# A nanobody at the histidine and glutamate patch of Na(+)-translocating NADH-quinone reductase subunit B

A histidine stood out at this site, on a strand between a second histidine and a glutamate, with more acidic side chains nearby. Its ring offered both hydrogen bonds and a flat face for packing. The target was Na(+)-translocating NADH-quinone reductase subunit B from Shewanella, possibly a single domain of it, and the binder was a nanobody. Every structure and outcome here reflects a prediction model's reading of the interface, and none was measured in a laboratory.

Target sequence: MTQQELIERFDAQTLAPTIINTADATHYLVGGEDELGNFYQLTAPNKRPLLYFSLDQAKTQLKQMGLTHAHFELCSAYDEMIGIEPQIADKSSIEIRF

Starting nanobody: QVQLVESGGGSVQAGGSLRLSCAASGSTSSIKAMGWFRQAPGKEREGVAALRTRSGRTYYADSVKGRFTVSLDNAKNTVYLQMNSLKPEDTALYYCAATTRFPSLYLDVETYAYWGQGTQVTVSA

This is the structural model for those sequences.
Amino acid sequence: MTQQELIERFDAQTLAPTIINTADATHYLVGGEDELGNFYQLTAPNKRPLLYFSLDQAKTQLKQMGLTHAHFELCSAYDEMIGIEPQIADKSSIEIRF
Amino acid sequence: QVQLVESGGGSVQAGGSLRLSCAASGSTSSIKAMGWFRQAPGKEREGVAALRTRSGRTYYADSVKGRFTVSLDNAKNTVYLQMNSLKPEDTALYYCAATTRFPSLYLDVETYAYWGQGTQVTVSA
Repeated sequence: MTQQELIERFDAQTLAPTIINTADATHYLVGGEDELGNFYQLTAPNKRPLLYFSLDQAKTQLKQMGLTHAHFELCSAYDEMIGIEPQIADKSSIEIRF
Repeated sequence: QVQLVESGGGSVQAGGSLRLSCAASGSTSSIKAMGWFRQAPGKEREGVAALRTRSGRTYYADSVKGRFTVSLDNAKNTVYLQMNSLKPEDTALYYCAATTRFPSLYLDVETYAYWGQGTQVTVSA
């Protein structure tokens, strides 16, 4: 999903701003999560995945998009794949402000 | 319209457990999130725990992580708060809350449009 598409969905309140740290903790994904738990990753205009190598880099991206908060999630080894599958109801998230 | 009714409050000694229930009625299929808030005397109401009703994703205040568990019974439209290892600092009036809009912040009072009347929890030393 492009930056503009994500901004529109955040404004429409159909996605929540979300940062995911991968299970190996090597990088972060930036995007939005819908009410069903589907994740829509921010991509470059050529649809290349955008990877971030610190929480500060991921926060900075969302801040440049006009956001002041996000949900932070840890990906389990089971959830390492891009496009996280709908999961069981016991996943928890951390609210962060910036 | 959504109506919320809390139950399960009471008095317990420190280290004890309580389970709060919040039954939702009315337009319950439109609820996007439910949460528990608390207000101690002389303090502002604060978020304790919340969940998204469709995905089941949960949120906890730092002060209750590992001790409290929020859960939902979809068949009964009832949210629960299991409170373990209770401390005197947990003494407060506990409120159930709900929203029909998809929120971006789950532990903020301003996120929720519907509120119960509250149930008292008292933890003695």

Residues are numbered sequentially along each chain, without an antibody numbering scheme. The central histidine was the target's His71. The nanobody's CDR2 faced the target's Glu33, Glu35 and Glu73 and paired backbones with its Lys91 and Ser93, while CDR3 reached from the target's Gln13 across both histidines to its Arg97. Each round edited the working design, the best nanobody so far, and was judged against it.

## The acidic patch and the histidine pair

Round 1, Arg57His + Phe102Ser + Asp108Glu, was less likely to bind, by the model. In the binder, Arg57 had formed salt bridges with the target's Glu33 and Glu73, Phe102 had covered its Thr14 to Ala16, Asp34 and Glu35, and Asp108 had paired with its Arg97. The variant could not be placed reliably. Losing a positive charge and an aromatic ring offered plausible causes, though the edits were not separated.

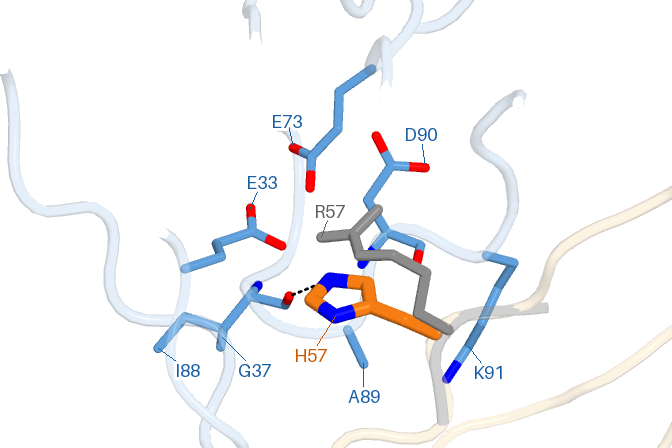
Arg57His near the target's Glu33, Glu73 and Lys91, with the old side chain gray, the new one orange and target residues blue. Here and below, any dashes link polar atoms that lie close in one sampled model; the text follows the consensus of the predictions, so the two can differ.

In round 2, Ser104Asp left the modelled likelihood of binding about the same and was not kept. Like the serine, this CDR3 aspartate rested against the target's His69 and made a backbone hydrogen bond to His71. The hydrogen bond to His69 disappeared, apparently at little cost.

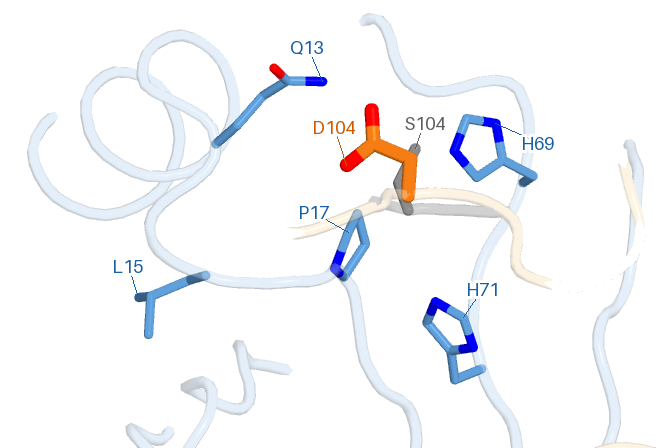
Ser104Asp beside the target's His69 and His71.

Round 3 tried Arg57Lys, and the model judged binding less likely. With no dependable pose to replace the one that bridged the target's Glu33 and Glu73, positive charge alone seemed insufficient. Arginine's broad guanidinium group can probably serve two carboxylates better than lysine's compact amine can.

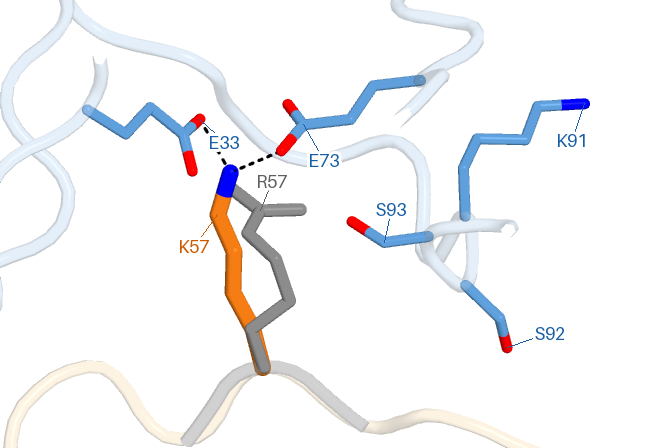
Arg57Lys near the target's Glu33, Glu73 and Ser93.

Ser55Leu + Phe102Ile + Ser104Gly, in round 4, lowered the predicted chance of binding. The binder's Ser55 had made a backbone hydrogen bond with the target's Glu35, and its Ser104 had engaged both histidines. The new contacts were too uncertain to read. Isoleucine may have covered less surface than the phenyl ring, and glycine may have loosened CDR3.

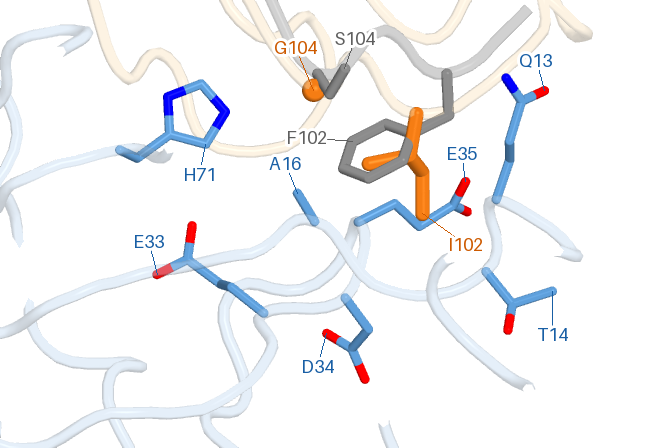
Phe102Ile and Ser104Gly near the target's Ala16, Glu35 and His71.

## The surface around His71 and Glu95

For round 5, Arg52Val + Gly56Lys + Tyr59Arg, binding was about as likely as before, by the model. Valine gave up a salt bridge to the target's Glu33, and lysine found no lasting partner. The binder's Tyr59 had hydrogen-bonded to the target's His71 and lain against Ser93 and Glu95, whereas arginine kept only the Glu95 contact. Neither Arg52 nor Tyr59 seemed indispensable, although new packing between the binder's Phe102 and the target's Glu33 may have compensated. The working design stayed unchanged.

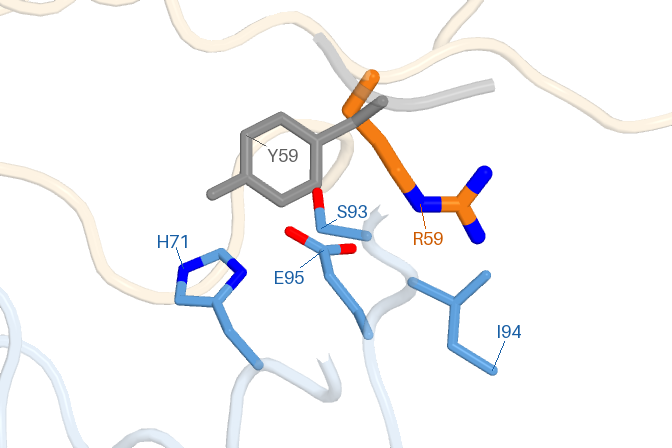
Tyr59Arg beside the target's His71, Ser93 and Glu95.

Round 6 combined Tyr59Glu + Phe102Pro + Leu105Ile and was far less likely to bind, by the model. The binder's Leu105 had leaned on the target's His69 and Arg97, but no trustworthy arrangement emerged for the variant. Proline removed the ring at position 102 and constrained the backbone, a possible cause that could not be isolated.

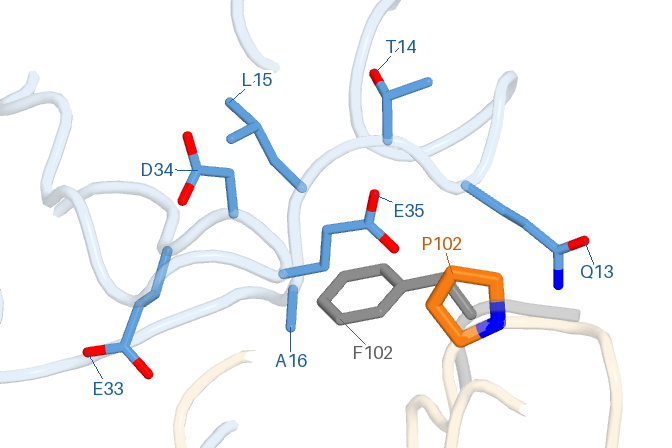
Phe102Pro, laid onto the earlier design's pose, near the target's Thr14, Ala16 and Glu35.

With Tyr59Glu + Ser104Asp + Asp108Glu in round 7, the model found binding more likely, and all three edits entered the working design. The binder's Glu59 hydrogen-bonded to the target's His71 and to the backbone of Glu95. Its Asp104 preserved the serine's bonds to both histidines, and its Glu108 retained the salt bridge to the target's Arg97, though still close to the like-charged Glu95. The binder's Tyr106 lost a backbone bond to that glutamate. Carboxylates are good hydrogen-bond acceptors, which may have suited the histidines, but no single edit could take the credit.

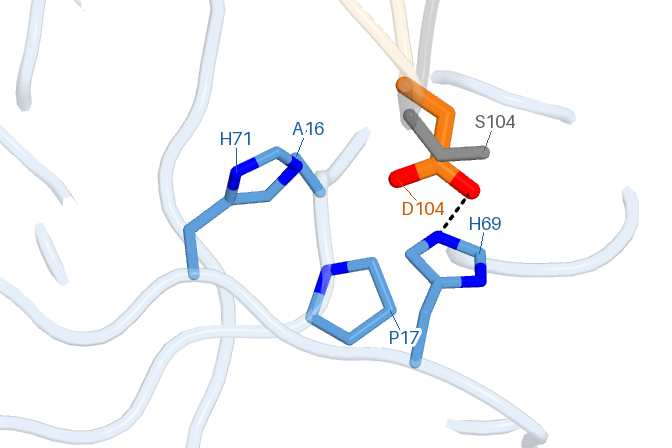
Ser104Asp near the target's Ala16, His69 and His71.

## The Glu35 loop and the neighbouring surface

Round 8, Arg52Tyr + Ser55Lys + Tyr106Phe, sharply reduced the predicted likelihood of binding. The binder's Arg52 had paired with the target's Glu33, Ser55 had bonded to its Glu35 backbone, and Tyr106 had touched its His71. The model settled on no clear complex. Since Arg52 had been replaced without net harm in round 5, crowding by larger side chains seemed a better guess than the lost charge.

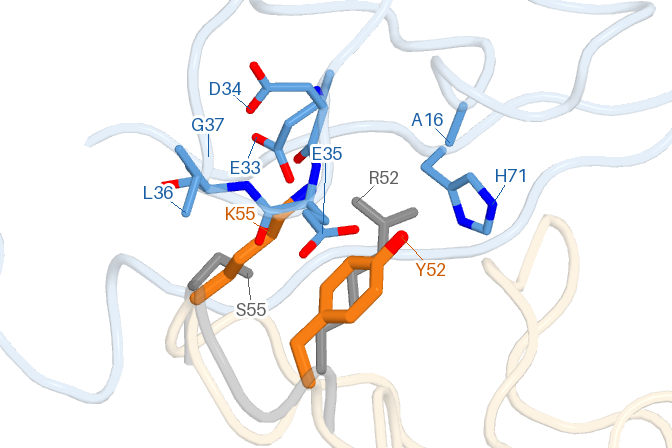
Ser55Lys and Arg52Tyr, laid onto the earlier design's pose, near the target's Glu33, Glu35 and Leu36.

Phe102Val + Pro103Val + Asp104Ser made the round 9 design far less likely to bind, by the model, and left its position uncertain. Serine had already served at 104 in the starting nanobody, so suspicion fell more on the other two edits. One shrank a broad contact with the target, and the other removed a proline that had no stable contact but may have shaped CDR3.

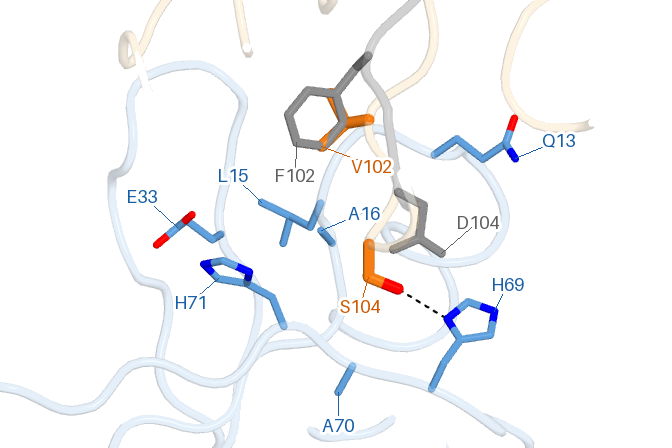
Phe102Val and Asp104Ser near the target's Ala16, His69 and His71.

## The backbone edge at Lys91 and Ser93

In round 10, Gly56Asp + Thr58Tyr + Leu105Tyr made binding much less likely in the prediction. The binder's Gly56 had grazed the target's Lys91, Thr58 had paired backbones with its Lys91 and Ser93, and Leu105 now lay against its His69 and Glu95. No convincing pose survived, perhaps because two bulky rings were hard to accommodate.

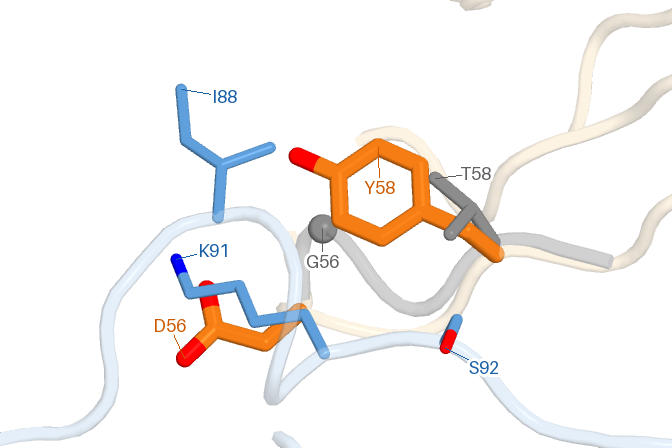
Thr58Tyr and Gly56Asp, laid onto the earlier design's pose, near the target's Ile88, Lys91 and Ser92.

Round 11 made the single edit Thr58Ser, which was more likely to bind, by the model, and was carried forward. Serine kept the backbone pairing with the target's Lys91 and Ser93, while shedding an additional bond to Ser93. New hydrogen bonds joined the binder's Asp104 to the target's His71 and the binder's Tyr106 to the target's Ser93. Removing a methyl group may have let both loops settle more closely.

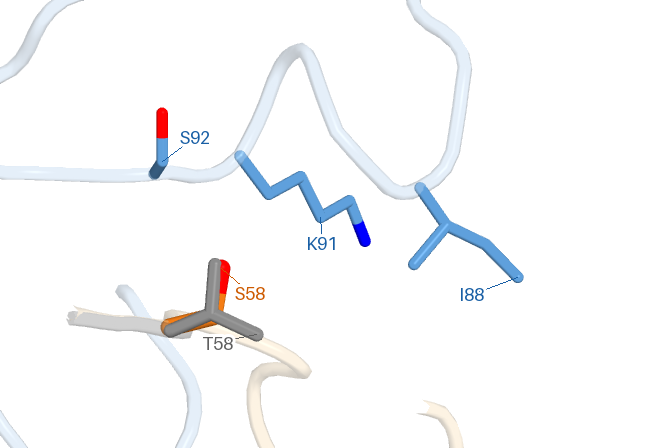
Thr58Ser beside the target's Ile88, Lys91 and Ser92.

The predicted chance of binding fell steeply with Ser58Glu in round 12. The backbone pairing persisted, but the binder's Arg57 and Glu59 both lost their packing against the target's Ser93, and its Phe102 slipped from the target's Gln13. A longer, charged side chain apparently disturbed its neighbours, consistent with a preference for a small residue here.

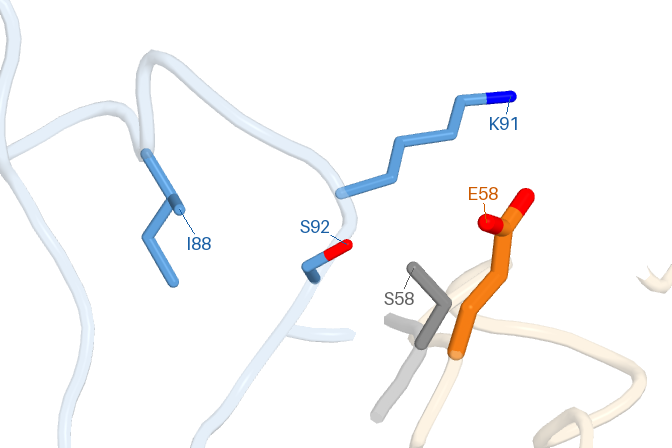
Ser58Glu beside the target's Ile88, Lys91 and Ser92.

Round 13 introduced Tyr106Ile, and the model rated it far less likely to bind. The CDR3 tyrosine had lain against the target's His71 and hydrogen-bonded to Ser93, while isoleucine held on to neither. Those losses seemed, in this setting, to outweigh the relief of a like-charge approach between the binder's Glu59 and the target's Glu95.

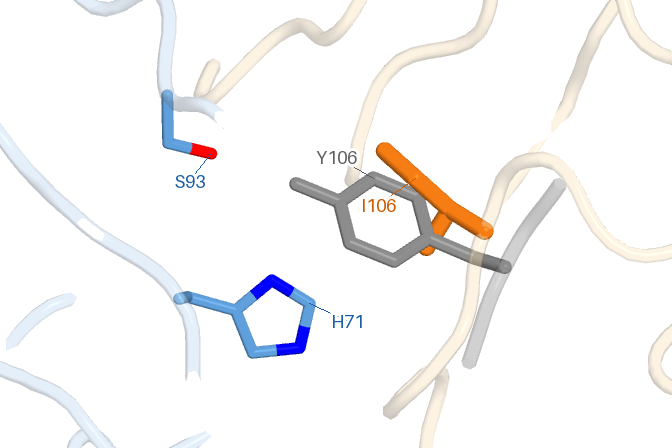
Tyr106Ile near the target's His71 and Ser93.

## From Leu36 across to the histidine strand

Arg54Asn + Ser55Gly + Arg101Leu, in round 14, was much less likely to bind, by the model. The binder's Arg54 had covered the target's Glu35 and Leu36 and formed a salt bridge with Glu35. Ser55 had bonded to the target's Glu35 and Lys91, while Arg101 no longer had a consistent partner. The variant's placement was unreliable, and the lost contacts pointed tentatively to the CDR2 edits.

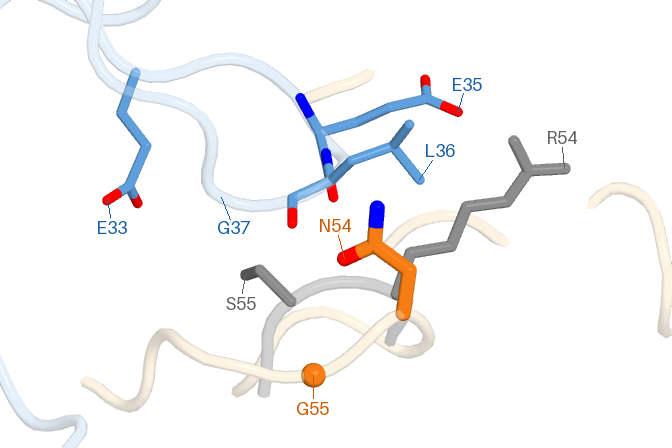
Arg54Asn and Ser55Gly, laid onto the earlier design's pose, near the target's Glu35 and Leu36.

Round 15, Arg54Met + Arg57Asp + Phe102Ala, brought a large drop in the modelled likelihood of binding. Two arginines that had paired with target glutamates were gone, one replaced by a potentially repelling acid, and the phenyl ring had shrunk to a methyl group. Any of these could have explained the absence of a well-defined complex.

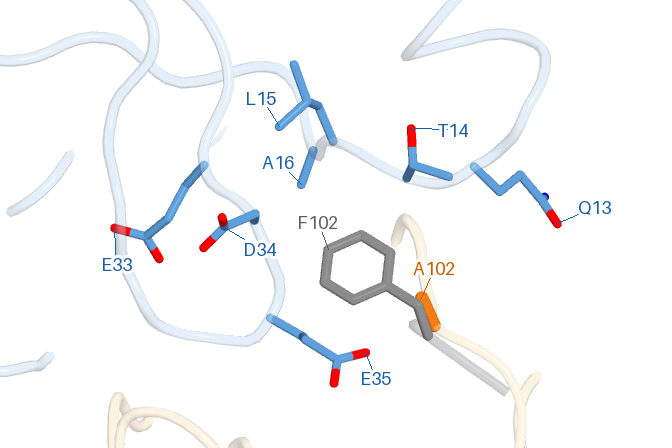
Phe102Ala, laid onto the earlier design's pose, near the target's Gln13, Ala16 and Glu35.

The reversion Glu59Tyr in round 16 was far less likely to bind, by the model. Tyrosine kept a hydrogen bond to the target's His71 and added packing there, but lacked glutamate's bond to Ser93. The binder's Lys32, Phe102 and Asp104 also lost packing against the target's Glu35, Gln13 and Ala16, respectively. This isolated edit favored glutamate in the working design despite the target's nearby Glu95, perhaps because the ring shifted the whole fit.

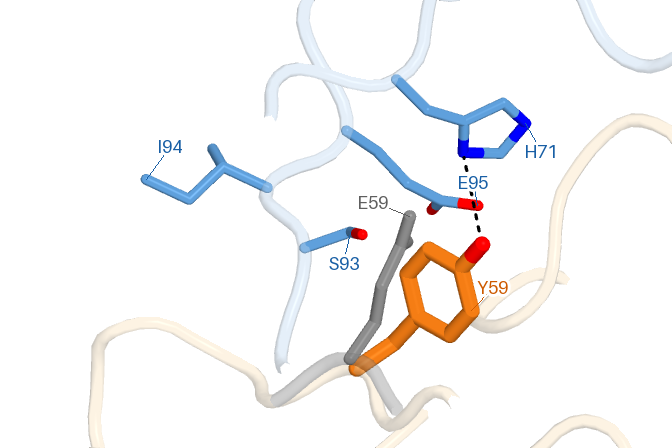
Glu59Tyr beside the target's His71, Ser93 and Glu95.

Round 17 joined Arg54Lys + Tyr106Ile + Val109Ala; the model considered binding more likely, and the edits were kept. Lysine still touched the target's Leu36 but lost arginine's contacts with Glu35. Neither Ile106 nor Ala109 engaged the target consistently. The binder's Arg57 gained packing against the target's Glu33, and its Pro103 against Glu35. These contacts did not clearly explain the gain, especially as Tyr106Ile alone had fared so poorly. Its effect evidently depended on the accompanying edits.

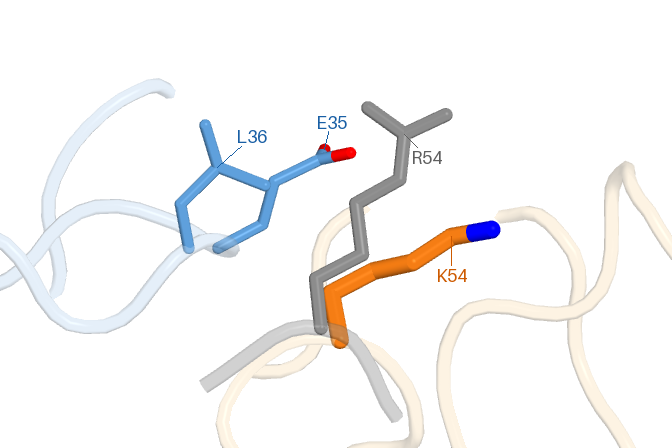
Arg54Lys beside the target's Glu35 and Leu36.

## The interface as a whole

The round 17 design was the best overall, with a confidently predicted interface, and was far more likely to bind than the starting nanobody, by the model. It carried Arg54Lys + Thr58Ser + Tyr59Glu + Ser104Asp + Tyr106Ile + Asp108Glu + Val109Ala.

Final nanobody: QVQLVESGGGSVQAGGSLRLSCAASGSTSSIKAMGWFRQAPGKEREGVAALRTKSGRSEYADSVKGRFTVSLDNAKNTVYLQMNSLKPEDTALYYCAATTRFPDLILEAETYAYWGQGTQVTVSA

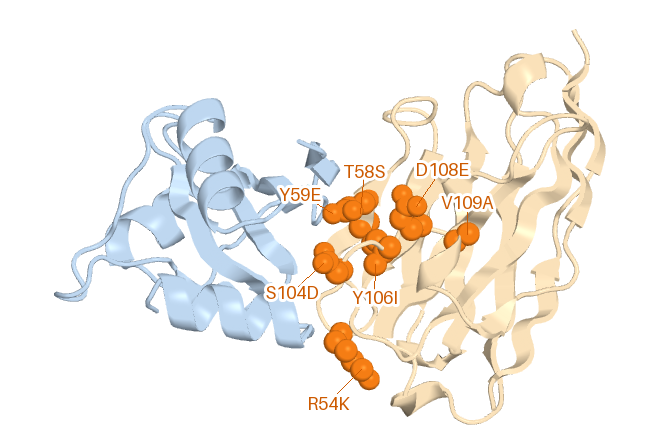
The whole final complex, with the target pale blue, the binder pale orange and side chains that differ from the start shown as orange spheres.

The predictions favored arginine at binder position 57 to span the target's Glu33 and Glu73, a small serine at 58 along its Lys91 and Ser93 backbone, and glutamate at 59 to hydrogen-bond with its His71 and Ser93. Phenylalanine at 102 covered the target's Gln13 to Ala16, Asp34 and Glu35. Every variant lacking it fared worse, although each also carried other edits.

In support, the favored design placed the binder's Lys32 and Ser55 at the target's Glu35, Lys54 at its Leu36, Asp104 and Leu105 at its histidines, and Glu108 opposite its Arg97. The predictions argued against lysine at 57, a long acidic side chain at 58, a return to tyrosine at 59, and isoleucine at 106 without its accompanying edits.